A helical minibinder against Rrp4

The binder covers a patch of Rrp4 where strands present nonpolar side chains, bordered by loops and a bit of helix that mix charged, polar and greasy residues. This target is an exosome complex component from Nitrosopumilus maritimus. All structures here are computed, so every effect on binding is a prediction and not a measurement.

Target sequence: MADKRKYVIPGDVVTTGPFRPEQNTVLEGNKIISTTIGISEIYDDSVRVIPLTGKYIPKINDLVIGKVNSHTSLSWELDINSCYVGFLPAQDVFGRDFSAHADELATKLRTGDLVAARIANFDRTRDPLVSISDRDLGKIDSGVLMEISPSKVPRLIGKKGSMIQMIEEATDAAVTIGQNGWVVVSCESPEGLLKAKKAIQMVNEQAHVANLTDQVKEMLDKKGES

Starting binder, 76 residues: SERERREREFRELELLTIYQQWTIEQNGGSAADYEKLQQLQEKYDRLKELREESGGDLSSQEILDIYDEMKETVNQ

Structure prediction before any mutation:
């Protein structure tokens, strides 16, 4: 039965007893040990760990970009670039007047729509609750979606927002950054859009370079290059 | 499958119960809001007990009845 899931890191004891070790686990004595960062799944006679390496791990209060997968009459499911999916209640979007009998969720958000949301609740044992009730959250109506490694988000933002501010000012682009590594870039100018995308890609690919900020600034200052 | 649909509904009802609690924590709650939360918590706890007693079988009529009751409570 795979109804107990927990976050594990290398060396964590996932469980003990007569289980067959499967994906990303090893048996040591009577203990089943995780070999990777991931989500454990325990079945009747076996144990596995689904790896999260390179994927976003939700944290309460993170701003994320989600993409609508599907909905029921009561909620949307969002892809949030994670092994977990985001859960967005219809009441959070429609408000206190929401009625599943009268309101149709597709009038607000459709499959493929992008949403800026906040992780409202998460404890690793279930999919996270997300919300758009804070200001500046909700459907993202324009822009192109890019992906960077979630671990590179702090470098893209920069100290006190210095990197992202420099990029936006040089290009006149509006950039929405999700902690899940999804980034939406909107710019009226095709040239500005290309420069912003290039700068973001530089940060993602060259995060280890000692003078990255100077190199990005130099690239943004070049005329006629996009 | 019917089982997959019931599992998705189970998870959805759990998260909607958590959402009701979260909204009260963020915004404060009326007496009606707290009563709704209490009803959802009680029904969800009963549903968990029945699911564990049945080894994860979600098809019994008692479980189905509780699902329907929770859906109506959510819509209040």
């Amino acid at each position: 039965m795979a109804d107990k899931r927990k976050y594990v890191i290398p060396g964590d004891v996932v469980t003990t007893g007569p289980f067959r070790p499967e994906q990303n686990t090893v048996l040591e004595g009577n203990k089943i040990i995780s070999t990777t960062i991931g989500i454990s799944e325990i079945y009747d006679d076996s144990v596995r760990v689904i790896p999260l390496t390179g994927k976003y791990i939700p944290k309460i209060n993170d701003l994320v970009i989600g993409k609508v997968n599907s909905h029921t009459s009561l909620s949307w499911e969002l892809d949030i670039n994670s092994c977990y999916v985001g859960f967005l209640p219809a009441q959070d979007v429609f408000g206190r007047d929401f009625s599943a009998h009268a309101d149709e969720l597709a009038t607000k958000l459709r499959t493929g729509d992008l949403v800026a949301a906040r992780i409202a609740n998460f404890d690793r044992t279930r999919d996270p609750l997300v919300s758009i009730s804070d200001r500046d959250l909700g459907k993202i109506d324009s822009g192109v979606l890019m992906e960077i490694s979630p671990s590179k988000v702090p470098r893209l933002i920069g100290k006190k927002g210095s990197m992202i501010q420099m990029i936006e000012e040089a290009t006149d682009a509006a950039v929405t950054i999700g902690q899940n590594g999804w980034v939406v870039v909107s710019c009226e100018s095709p040239e500005g859009l290309l420069k912003a995308k290039k700068a973001i890609q530089m940060v993602n690919e060259q995060a280890h370079v000692a003078n990255l900020t100077d190199q990005v600034k130099e690239m943004l200052d070049k005329k006629g290059e996009s | 499958s019917e089982r997959e649909r019931r599992e998705r509904e189970f998870r959805e009802l759990e998260l909607l119960t958590i959402y009701q609690q979260w909204t009260i924590e963020q915004n404060g709650g009326s007496a009606a809001d707290y009563e709704k939360l209490q009803q959802l918590q009680e029904k969800y706890d009963r549903l968990k007990e029945l699911r564990e007693e049945s080894g994860g079988d979600l098809s019994s009529q008692e479980i189905l009845d509780i699902y329907d009751e929770m859906k109506e409570t959510v819509n209040q």

The binder's first helix supplies most of the starting interface. Its E12 hydrogen-bonds to target T72 and S75, and its E14 pairs with target R126. Binder L15, L16 and I18 together cover target L74, F87, P89, N121 and R126. Further along, binder Y19 lies against target P89, Q91 and L129 and hydrogen-bonds to target D92, while binder W22 rests on target A120, L129 and S131. From the second helix, D33 forms a salt bridge with target R96. Each round makes swaps in the parent, the best binder so far.

Round 1. The swap evaluated is R11Q, and this binder is predicted to bind about as strongly as the parent. Arginine and glutamine at this first-helix position both just graze target D127, which suggests that the positive charge contributes little here. The parent stays.

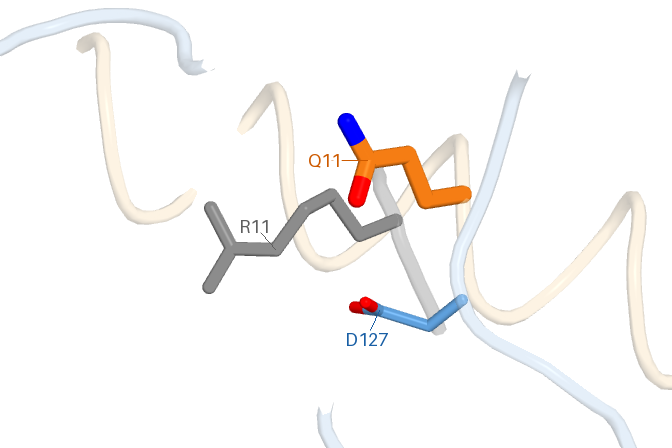
R11Q beside target D127, with the old side chain in gray, the new one in orange and the target residue in blue. Throughout, dashed lines are the polar contacts of just the one model drawn; the text goes by what most predictions agree on, which may be fewer bonds.

Round 2. Y19L, W22Q and D33T probably leave the binder holding the target far less tightly, by prediction. The variant cannot be placed reliably, so its contacts are unknown. The swaps remove the aromatic rings flanking target L129, the hydroxyl offered to target D92 and the charge facing target R96. Any of these losses could matter, and none of the swaps is kept.

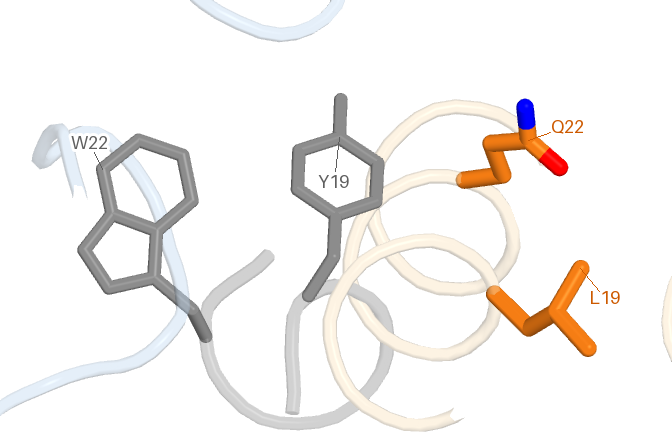
Y19L and W22Q, with the old binder laid onto the new pose and no target residue near enough to draw.

Round 3. In the W22I and D33E variant, predicted recognition of the target is poorer than in the parent. Binder E33 preserves the salt bridge to target R96. Binder I22, however, meets target N121 in place of A120, L129 and S131. The pose shifts, and binder Y19 loses its hydrogen bond to the side chain of target D92. Isoleucine seems too small to replace the ring, though D33E may share the blame. Both swaps are dropped.

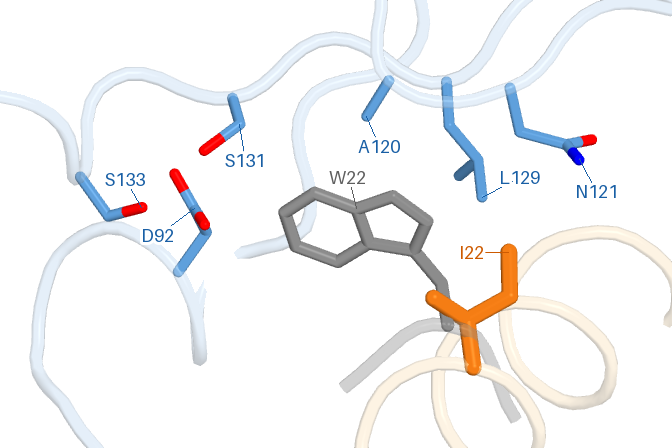
W22I among target D92, A120, N121, L129, S131 and S133.

Round 4. Swap in E12Q and the design ends up a weaker binder in the prediction. Glutamine keeps the hydrogen bonds to target T72 and S75 and the contact with target F87, but leaves target L74. Since the shape hardly changes, a reasonable inference is that the target's hydroxyls prefer a charged acceptor. A new salt bridge from binder R8 to target E77 does not compensate, and binder E12 stays.

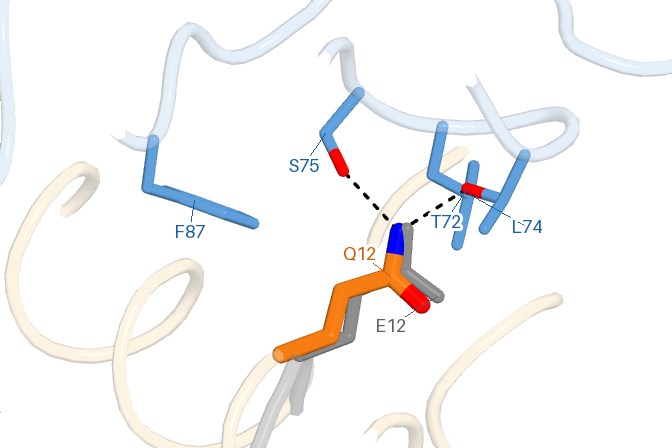
E12Q with target T72, L74, S75 and F87.

Round 5. The variant carries W22M and G56F; computed affinity decreases relative to the parent. Methionine reaches target A120, N121 and L129 but misses S131, and binder Y19 again loses its bond to the target D92 side chain. In a binder loop, F56 gains contacts with target M1, F19 and D44. A flexible chain may be a poor substitute for a broad ring, but losing the loop glycine could also cost something. Neither swap is retained.

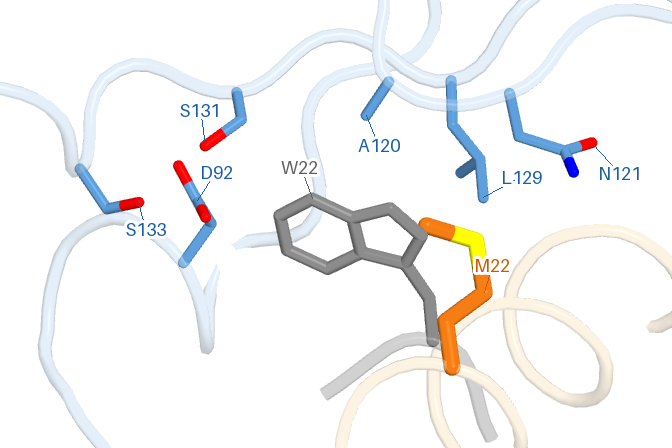
W22M near target A120, N121, L129 and S131.

Round 6. R11N, W22T and N75L are evaluated together, and this binder is predicted to bind more weakly than the parent. Binder N11 falls away from target D127. Binder T22 hydrogen-bonds to target N121 and still touches L129, but gives up A120 and S131; the bond from binder Y19 to the target D92 side chain also goes. In the third helix, binder L75 settles against target A100. The lost ring is a plausible cause, though not an isolated one. The parent stands.

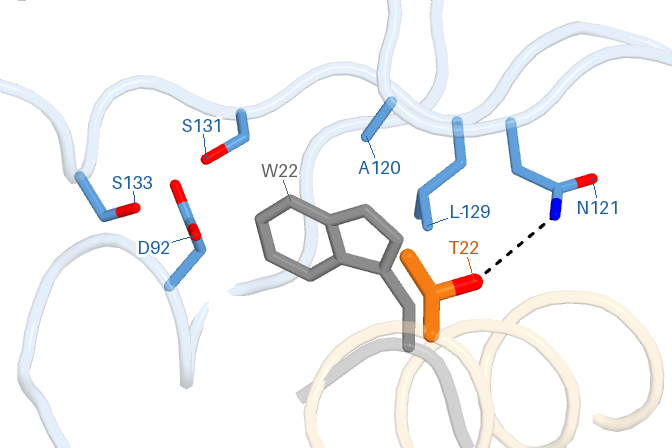
W22T and its target neighbours, including A120, N121, L129 and S131.

Round 7. D33E, E42A and I63V are expected to leave the binder gripping slightly less tightly. The longer acid at binder position 33 still pairs with target R96, while binder positions 42 and 63, in the second and third helices, stay off the interface. The binder's N-terminal end even gains contacts with target D44, so the contacts do not explain the small decline. The swaps are set aside.

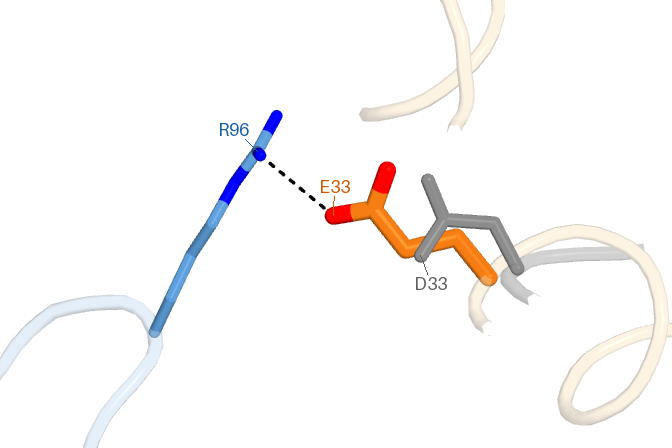
D33E opposite target R96.

Round 8. In the E35D and N75L variant, modelled recognition is about equal to the parent's. Binder position 35, in the second helix, engages the target with neither acid. Binder N75 only skims target L74, F98, A100 and H101, whereas leucine sits against F98 and A100. That nonpolar match looks sensible, yet the pair brings no net gain and is not carried forward.

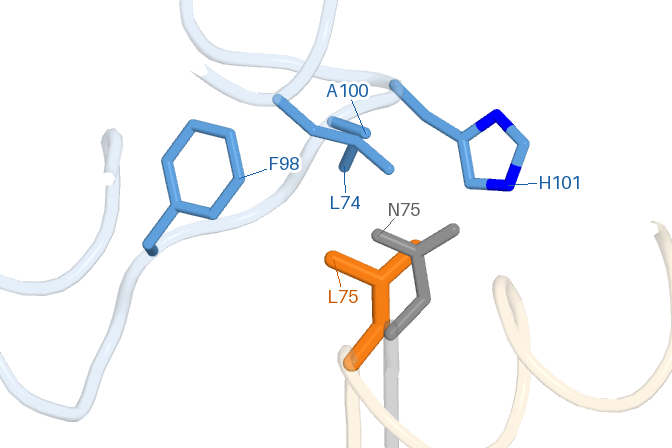
N75L beside target L74, F98, A100 and H101.

Round 9. Swap in G55Y and G56V and the design is predicted to end up binding much like the parent. Neither binder loop position holds a lasting contact with the target, before or after. The loop apparently tolerates larger side chains without profiting from them, and the glycines remain.

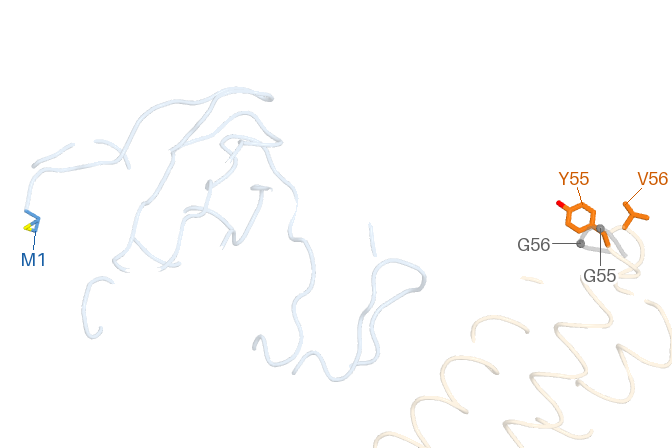
G55Y and G56V with target M1.

Round 10. The variant carries W22L and K36N; predicted affinity falls far below the parent's. Leucine trades the tryptophan's contacts with target A120, L129 and S131 for N121, and binder Y19 loses its bond to the target D92 side chain. In the second helix, binder N36 gives up the lysine's faint contact with target Q91. The recurring pattern suggests that tryptophan both covers its own patch and helps position the tyrosine, although K36N may add to the loss. Both swaps are discarded.

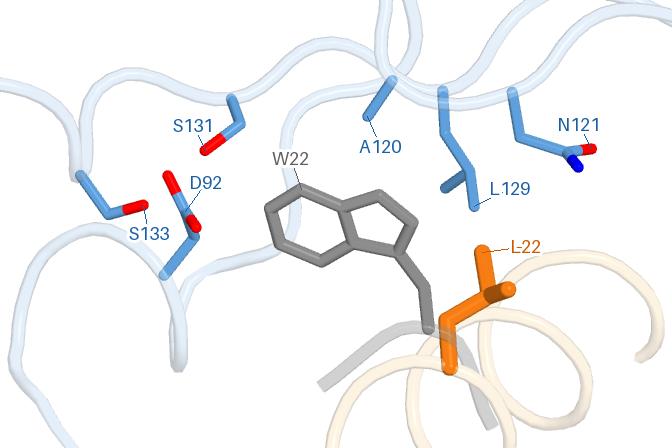
W22L in the region of target A120, N121, L129 and S131.

Round 11. The swaps evaluated are E12H and E14R, and this binder is computed to bind far more weakly than the parent. No dependable pose emerges, so any explanation rests on the old contacts. Histidine removes the carboxylate serving target T72 and S75, and arginine puts a positive charge where an acid paired with target R126. Both changes could hurt, and the parent keeps its glutamates.

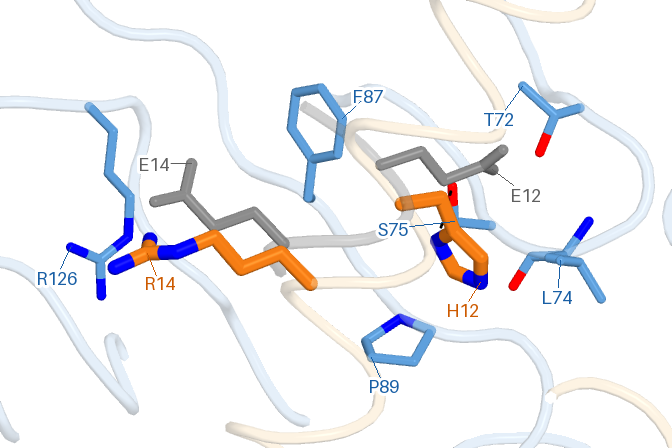
E12H and E14R with target T72, L74, S75, F87, P89 and R126.

Round 12. L13M, D45Q and N75L are predicted to leave the binder holding the target more tightly. Binder L75 now nestles against target L74 as well as F98 and A100, all of which asparagine only skimmed. First-helix M13 also brushes target L74, while second-helix position 45 stays clear of the target. Fuller coverage of this greasy patch may explain the gain, but N75L brought none in round 8, so the credit belongs to the combination. All three swaps enter the new parent.

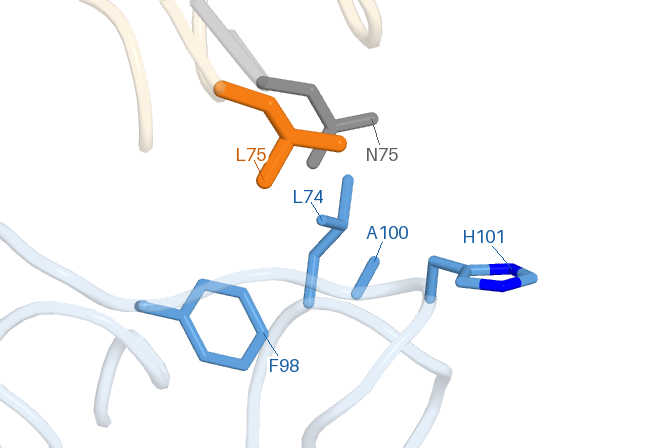
N75L at the patch formed by target L74, F98, A100 and H101.

Round 13. In the Y44F variant, predicted recognition is slightly improved over the parent. The swap removes a hydroxyl from the second helix, at a position where neither ring engages the target. Elsewhere, binder K71 loses contact with target L74. The contacts offer no reason for the small gain, but binder F44 is carried forward.

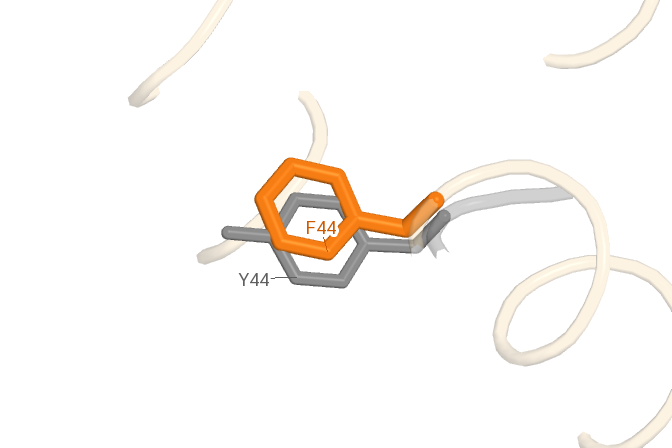
Y44F, with no target residue close enough to draw.

Round 14. Swap in V74Q and L75I and the design ends up a weaker binder, as modelled. Isoleucine only grazes target F98, A100 and H101, where leucine lay against L74, F98 and A100. Polar Q74 on the binder makes glancing contact with target L74 and Q91, and binder R11 loses a salt bridge that it makes to target D127 in this parent. Branching near the backbone may keep isoleucine from filling the patch, though V74Q could contribute. Neither swap is kept.

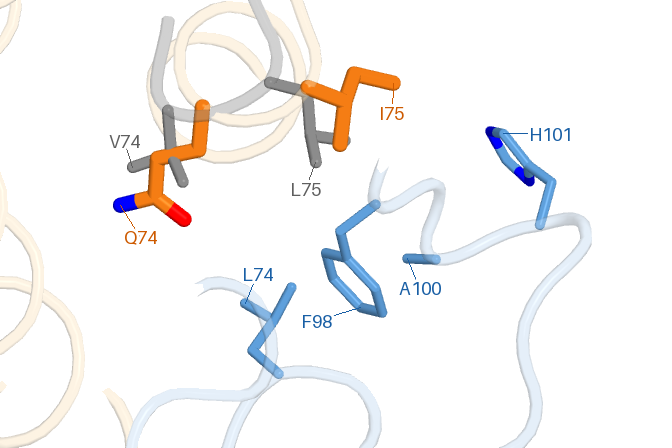
L75I and V74Q near target L74, F98, A100 and H101.

Round 15. The variant carries E12H alone; computed affinity drops sharply relative to the parent. Histidine loses the hydrogen bonds to target T72 and S75 and merely brushes the site. Binder L16 also parts from target L74 and F87, and binder R11 loses its bridge to target D127. Glutamine kept the hydrogen bonds and cost less, which suggests that both geometry and charge matter here. Binder E12 stays.

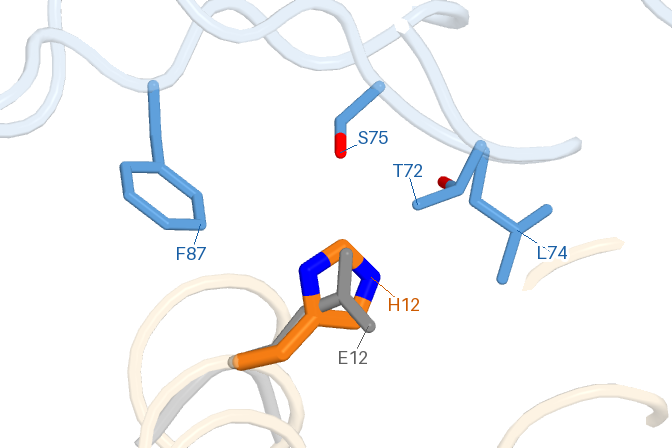
E12H with target T72, L74, S75 and F87, the old binder laid onto the new pose.

Round 16. I63S and Y67F are evaluated together, and this binder is predicted to bind more strongly than the parent. Neither third-helix position has a lasting target contact before or after, so the interface does not explain the gain. The bridge from binder R11 to target D127 disappears here too, suggesting that it is dispensable. Both swaps are kept.

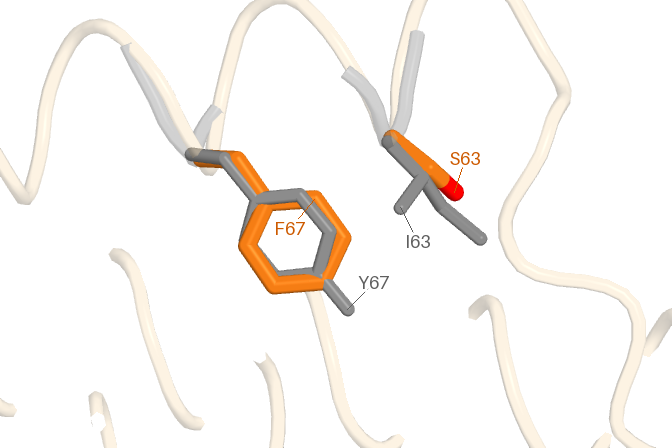
I63S and Y67F, with the old binder laid onto the new pose and no target residue within drawing range.

The best design overall comes from round 16 and is predicted to bind far more strongly than the start. It carries L13M, Y44F, D45Q, I63S, Y67F and N75L.

Final binder: SERERREREFREMELLTIYQQWTIEQNGGSAADYEKLQQLQEKFQRLKELREESGGDLSSQESLDIFDEMKETVLQ

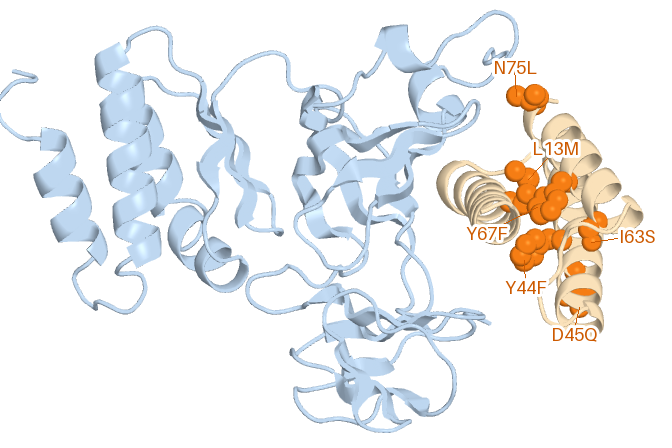
The whole final complex, with the target in pale blue, the binder in pale orange and side chains that differ from the start as orange spheres.

The predictions favor a binder whose first helix lays nonpolar side chains across the target's strands, with acids at the rim. Binder position 12 does best as glutamate, accepting hydrogen bonds from target T72 and S75. Position 22 appears to need tryptophan's broad ring over target A120, L129 and S131: every variant lacking it fares worse, although each carries other swaps. Binder L15, L16 and I18 supply nonpolar packing, Y19 bonds to target D92, and binder E14 and D33 meet target R126 and R96, though none of these is tested alone.

In the third helix, the favored designs put leucine 75 against target L74, F98 and A100, in company with binder M13 and Q45. They also carry F44, S63 and F67, for reasons the contacts leave open. The predictions argue against glutamine or histidine at binder position 12 and smaller side chains at 22. Less certainly, they disfavor a positive charge facing target R126 and the pairing of glutamine 74 with isoleucine 75 on the binder.